Designing a minibinder for a Paenibacillus DUF218 protein

The target is a DUF218 domain-containing protein from Paenibacillus.

Target sequence: MSAAKETKLISTIEPDKLTPEQIEIVLGIHWEEDEEATADCVFVFCNDLQEFLQERVDKAINLYKAGKAPYILFSGGNAWGKHDFIEAVRAKERAMELGVPESAILIETESYHTKENVIASLFVLERKLGLHKLKRILVVSHEGHLRRCLLTLRTYMPNWIEYAISPVKLKMIDRDHWWDNIEVKKLAIKQVKDLVTYIRQGQLVDEQIEI

Starting binder: MVEVEVLFSRTVRGVDVEVIREKGKLYIDVYDSEAEVMLMVKINKDTSLEKAIEYAREFVEAVEKDRRGVVKAMDKARRKLGEFEFVEELRSLR

Predicted structure:
Amino acid sequence: MSAAKETKLISTIEPDKLTPEQIEIVLGIHWEEDEEATADCVFVFCNDLQEFLQERVDKAINLYKAGKAPYILFSGGNAWGKHDFIEAVRAKERAMELGVPESAILIETESYHTKENVIASLFVLERKLGLHKLKRILVVSHEGHLRRCLLTLRTYMPNWIEYAISPVKLKMIDRDHWWDNIEVKKLAIKQVKDLVTYIRQGQLVDEQIEI
Amino acid sequence: MVEVEVLFSRTVRGVDVEVIREKGKLYIDVYDSEAEVMLMVKINKDTSLEKAIEYAREFVEAVEKDRRGVVKAMDKARRKLGEFEFVEELRSLR
Repeated sequence: MSAAKETKLISTIEPDKLTPEQIEIVLGIHWEEDEEATADCVFVFCNDLQEFLQERVDKAINLYKAGKAPYILFSGGNAWGKHDFIEAVRAKERAMELGVPESAILIETESYHTKENVIASLFVLERKLGLHKLKRILVVSHEGHLRRCLLTLRTYMPNWIEYAISPVKLKMIDRDHWWDNIEVKKLAIKQVKDLVTYIRQGQLVDEQIEI
Repeated sequence: MVEVEVLFSRTVRGVDVEVIREKGKLYIDVYDSEAEVMLMVKINKDTSLEKAIEYAREFVEAVEKDRRGVVKAMDKARRKLGEFEFVEELRSLR
């Protein structure tokens, strides 16, 4: 029995007062695949957790093999020095092992977090494709992360670029009852707080949503 | 509703450091807003609350000095604190 939805800027949300359904709207949990979209490049936000990285890479490989885009960009460095591999390099290695030609793969290897993924990828995209030729990006990340990805892309990429999404489903939690896990709920609320904080600080563009 | 008692809380450079008690056990929770990850550090049961809070303050001081050094700060504190058990219960929803 949800209240009637209203249009709000994300920056005005009170994260601790949201229902689970409202948190899903904000973060992108249960967002739908844009099944008919094609793009100039698949943009993969890499991750330091091996299972998440592999799932995002495999999604991108499937999009490439389905002809959705001629290039895949893997973006992610050595997440905080926690391990001795570079995320984008490991992603590229798997994509090549599974038949993606090296000429179709771009990597960005220096970023440590979502904002840096986008900013550092500008140089890679300019050198390979030319930013003026880049009209649409197909975004790959896990559900729950996509709002931050899209806001970050809209903030730091040229404003003519359009975005389509290909969400990876979260398999490690109960997607239909995630709020019953106190630590998952705590984390989700913190992620909403981060969006509000970053927008208020001017680090991310704001957005109106139906919540 | 699981009863969780927050006994210490500081936020510095987008990193939350908390000492909590849950079901009689002490934890240090570290949330990194840029990485969108929460780490839960189980504390040796022989460690007093006052000592646990002092460990948490050392994490805060380390983050104040080097935002990118959260993992390094935790490793440094672990070497000083004896037996920690890193519990990585949840990656972010990212």

Every structure here is modelled, and every outcome is a prediction drawn from those models rather than a measurement.

What happens when the starting binder takes Y31L in its third strand and E88Q in a loop?

Result: The variant ranks far lower. Y31 lies against target L187, K190 and D194 and hydrogen-bonds to D194, while E88 has no steady partner. The variant cannot be placed reliably on the target. Leucine lacks both ring and hydroxyl, making Y31L the likelier cause.

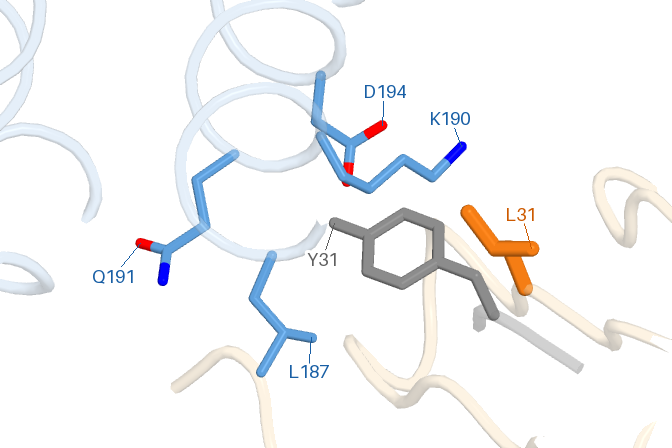
Y31L near target L187, K190 and D194, with the old side chain gray, the new one orange and target residues blue. Each close-up shows one of several predicted models, with close polar atoms joined by dashes; a bond that most other predictions lack is treated as absent in the text.

How do D32I in the third strand and E34W in the following loop compare with the start?

Result: The ranking is about level, and the start remains the running best. Isoleucine rests on target W80, as aspartate does. Tryptophan gives up E34's hydrogen bonds to target H113 and R148 and only grazes H113 and Y198. New contacts from binder E22 and R68 may compensate.

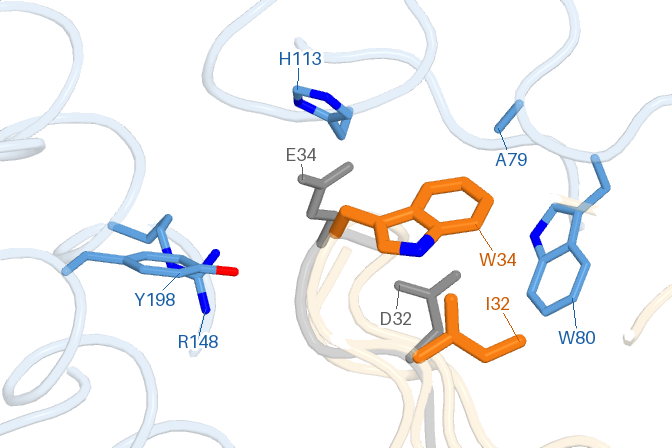
D32I and E34W near target W80, H113, R148 and Y198.

What about the loop mutations S33E and L90Y?

Result: This pair scores below the start. S33 hydrogen-bonds to target R148 and Y198, and L90 touches target E183 and L187, but the variant finds no dependable placement. Glutamate might be repelled by target D194, or tyrosine might be too bulky.

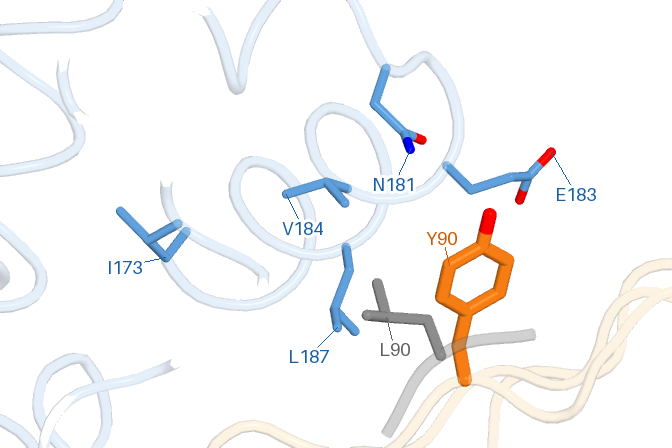
L90Y near target E183, V184 and L187.

Where do the loop neighbors S33H and E34D lead?

Result: The variant ranks higher and becomes the running best. Histidine keeps the backbone hydrogen bond to target R148 and adds a hydrogen bond to D194. The shorter aspartate stays against target H113 but hydrogen-bonds to Y198 instead. Together they seem to suit this polar patch better.

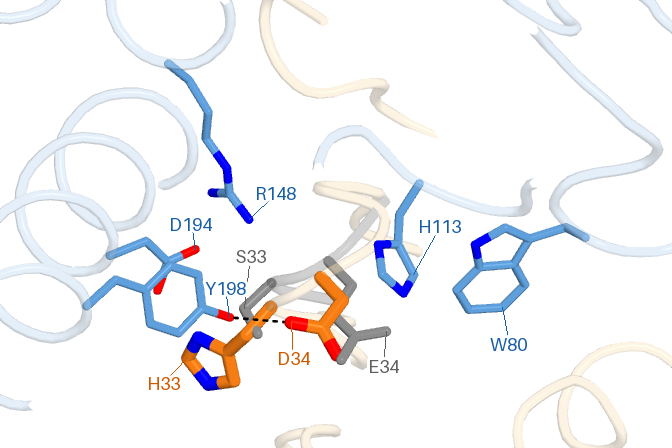
S33H and E34D near target H113, R148, D194 and Y198.

Building on that, what do H33N and L90I do?

Result: They score far below the running best. No trustworthy pose emerges to preserve H33's hold on target D194 or L90's contact with E183 and L187. Asparagine is still polar and isoleucine still hydrophobic, so shape may matter, but the cause is unresolved.

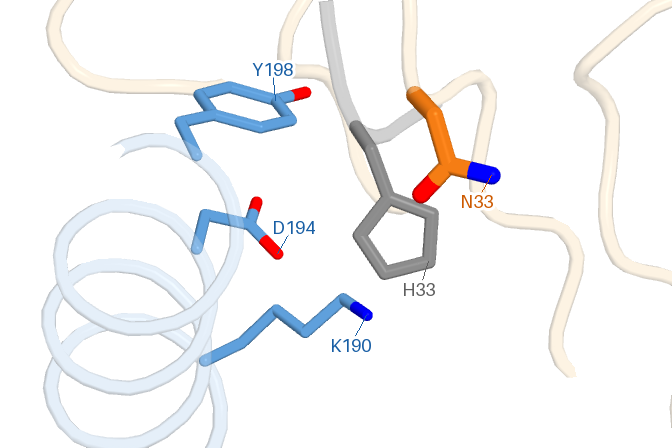
H33N near target K190, D194 and Y198.

Suppose two loop arginines become histidines, R68H and R91H?

Result: The ranking hardly moves, and the running best stays. H68 still leans on target W80 and Y112 but loses the hydrogen bonds to N78 and Y112. H91 trades a salt bridge with target D48 for contact with E183, and no longer puts positive charge beside K82. Neither arginine appears essential.

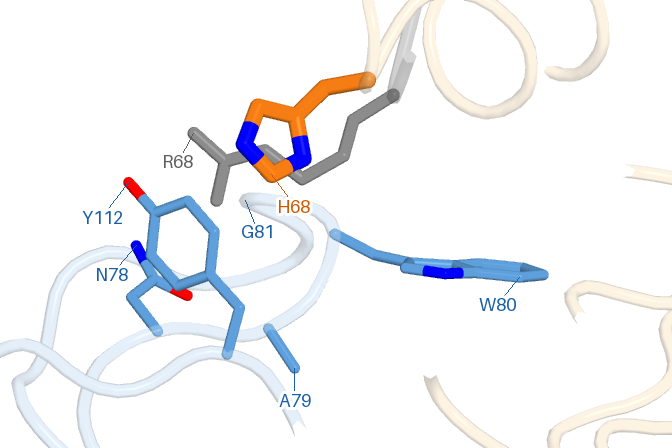
R68H near target N78, W80 and Y112.

How does V37E in the fourth strand fare with R91L?

Result: It scores above the running best, and both mutations carry forward. Glutamate keeps valine's contact with target W80 and adds a hydrogen bond to it, despite approaching the acidic D48. Leucine drops the salt bridge with D48 and merely brushes target L187. The new hydrogen bond may help, as may removing arginine from beside target K82.

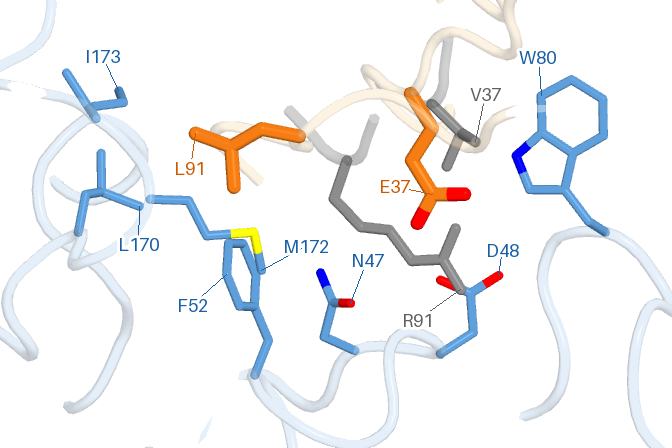
V37E and R91L near target D48, F52 and W80, with the old binder laid onto the new pose.

What follows from Y31F and the fourth-strand mutation E36D?

Result: The variant falls far below the running best. Y31 hydrogen-bonds to target D194 and E36 forms a salt bridge with target R148, whereas the variant's placement is uncertain. Phenylalanine lacks the hydroxyl and aspartate has less reach, so either could be responsible.

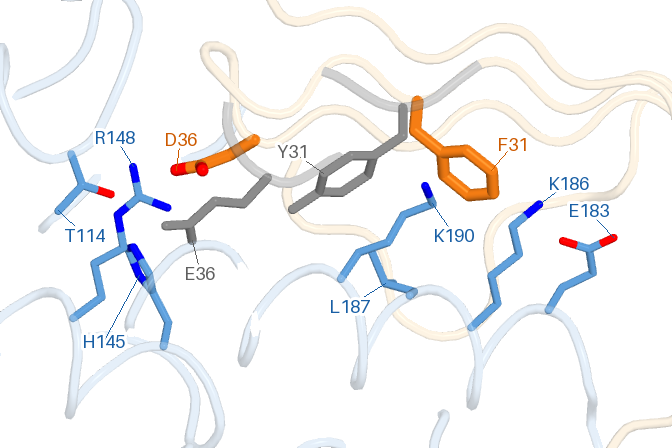
Y31F and E36D near target R148, L187 and K190, with the variant laid onto the earlier design's pose.

And D29E in the third strand, with E89H in a loop?

Result: This variant ranks lower. The longer glutamate keeps the salt bridge with target K186 and also reaches K190, but binder D16 and E18 lose their bridges to K190 and K186, respectively. The acids may simply be competing for the same lysines. Position 89 has no lasting contact either way.

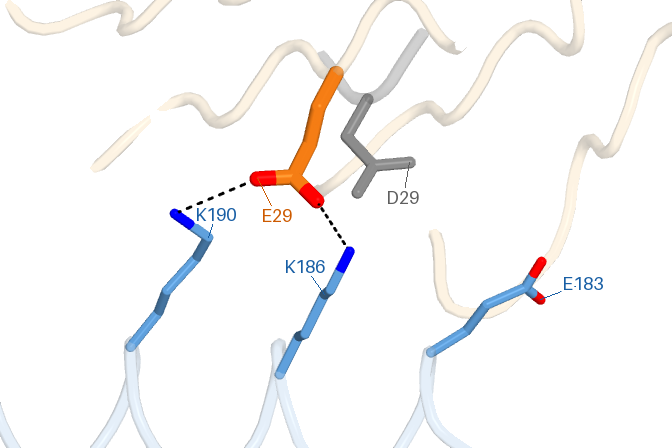
D29E near target E183, K186 and K190.

What comes of E22D in the second strand and H33S, which restores the original serine?

Result: The pair ranks higher and is kept. D22 still touches target I182, but swaps an unfavorable approach to E183 for a salt bridge with K185. Serine keeps the hydrogen bond to target D194 and regains the backbone bond to R148. The binder's N-terminus also settles against target K17, L18 and T19. Any of these could contribute.

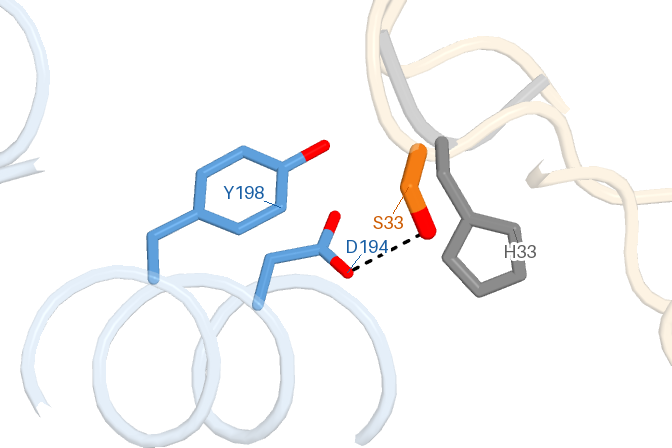
H33S near target D194 and Y198.

How do the N-terminal M1F and the strand mutation E37D perform?

Result: They score below the running best. Phenylalanine touches target K17 as methionine does, and aspartate keeps the salt bridge that E37 now makes with target K82. Binder V2 loses contact with target T19, but little else explains the drop.

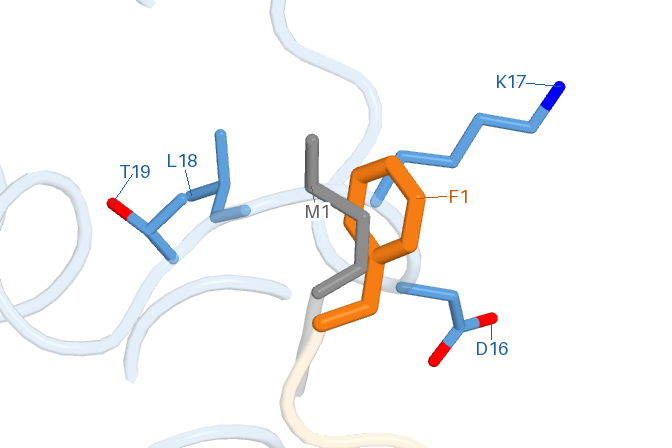
M1F near target K17, L18 and T19.

At the C-terminus, what do L93M and R94Q bring?

Result: The variant ranks lower. Methionine leaves leucine's hydrophobic partners, target L170 and L187, for V184. R94 hydrogen-bonds to target C46, N47 and R56, forms salt bridges with D48 and E87, and lies against H145. Neutral glutamine only skims this area, so both mutations plausibly loosen the tail.

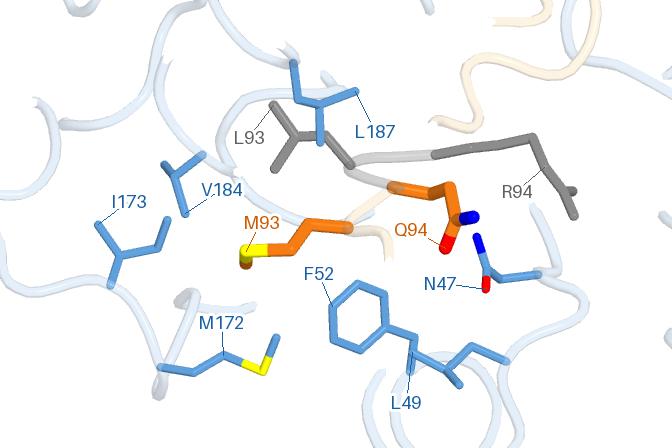
L93M and R94Q near target N47, F52, V184 and L187, with the old binder laid onto the new pose.

What if E18A in the second strand accompanies R94E?

Result: The ranking is far lower. The modelling no longer settles on a convincing complex. Alanine cannot make E18's salt bridges with target K186 and K190, and glutamate reverses a charge that paired with target D48 and E87. Both could hurt.

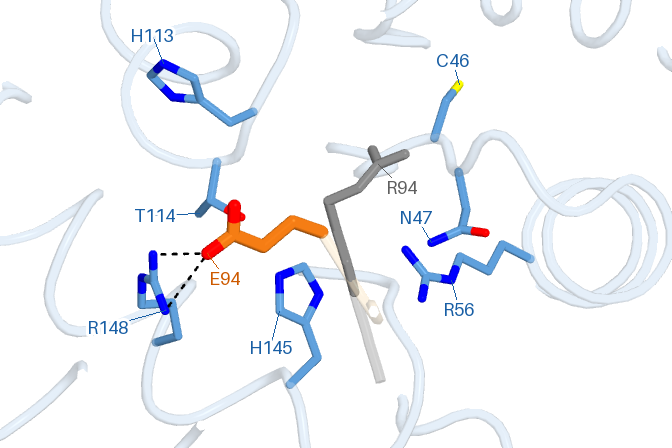
R94E near target C46, N47, R56 and H145.

Where does R68K with R94S stand?

Result: It scores far below the running best. Lysine hydrogen-bonds to the backbone of target A79 in place of arginine's contacts with W80. Serine retains the backbone bonds to target N47 and R56 and the contact with H145, but loses the salt bridges and the bond to C46. Since position 68 has tolerated histidine, R94S is the stronger suspect.

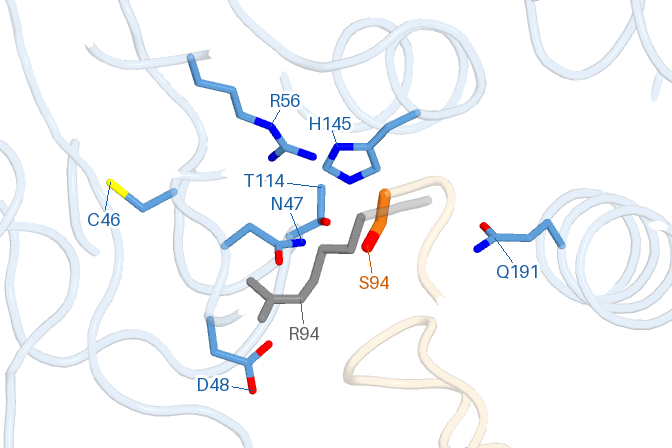
R94S near target C46, N47, D48, R56 and H145.

Back at the N-terminus, what is the effect of M1L and E3S?

Result: The variant scores above the running best and replaces it. Leucine touches target L18 as well as K17. Where E3 only brushes target D16 and K185, serine makes a backbone hydrogen bond to K185, and binder V2 gains contact with target W179. A small, neutral residue may let this segment lie closer.

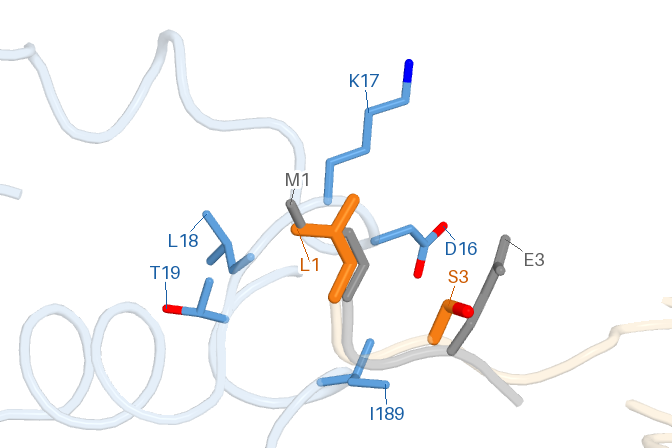
M1L and E3S near target K17, L18, T19 and I189.

How do S33K and E36W change things?

Result: They rank far lower. Lysine loses serine's hydrogen bonds to target R148 and D194. Tryptophan touches a broad patch including target L27, H145 and L195, but forfeits the salt bridge with R148 and the hydrogen bond to T114. The binder shifts and its N-terminus loses hold of target K17 and L18, suggesting that the added bulk displaces it.

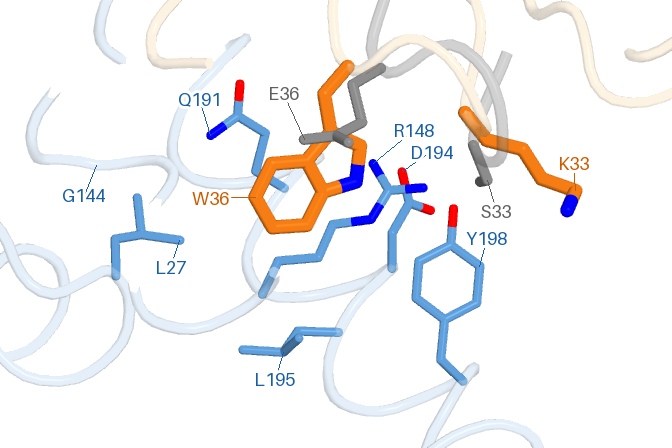
S33K and E36W near target L27, R148, D194 and Y198.

What about the loop mutations G14H and S33H?

Result: This variant lands far below the running best. Position 14 has no steady target contact before or after. H33 bonds to target D194 and Y198 but loses the backbone bond to R148, and the binder again shifts away from target K17 and L18. Histidine 33 belonged to an earlier improvement, so either its effect depends on context or replacing the flexible glycine is costly.

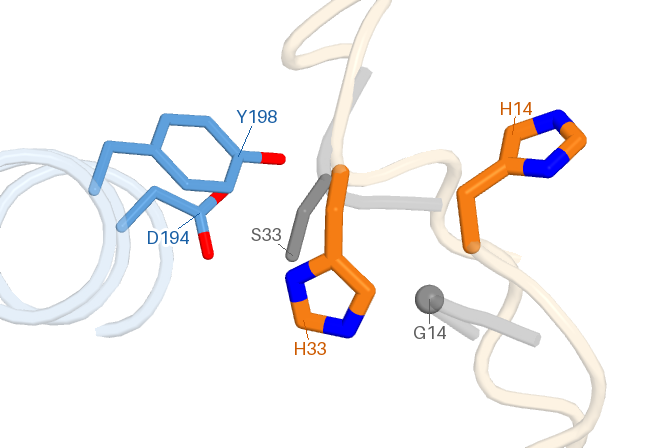
G14H and S33H, with target D194 and Y198 drawn.

The best design overall carries M1L, E3S, E22D, E34D, V37E and R91L. It ranks far above the start, with a confidently predicted interface.

Final binder: LVSVEVLFSRTVRGVDVEVIRDKGKLYIDVYDSDAEEMLMVKINKDTSLEKAIEYAREFVEAVEKDRRGVVKAMDKARRKLGEFEFVEELLSLR

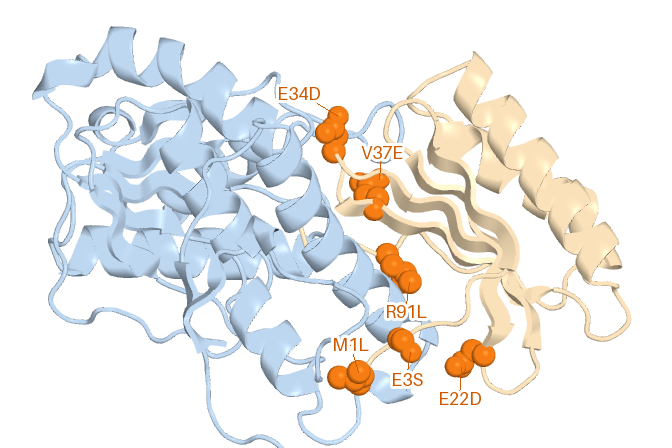
The final complex, with the target pale blue, the binder pale orange and side chains that differ from the start as orange spheres.

So what does this target want? Because mutations come in pairs, individual preferences remain inferences. The predictions favor acidic binder residues at 16, 18, 22 and 29, facing the target's helical lysines K185, K186, K190 and K193. They favor tyrosine at 31 and serine at 33 to hydrogen-bond with target D194, aspartate at 34 for Y198, and glutamates at 36 and 37 for R148 and K82.

Both ends of the binder also carry the modelled interface. L1, V2 and S3 offer compact, uncharged side chains and backbone hydrogen bonds near target L18, W179 and K185. Hydrophobic L93 meets target L170, M172 and L187, while R94 lies against H145.

The predictions argue against replacing Y31 or R94, shortening or enlarging E36, putting a long charged side chain at 33, or gaining local contacts at the price of dislodging the N-terminus.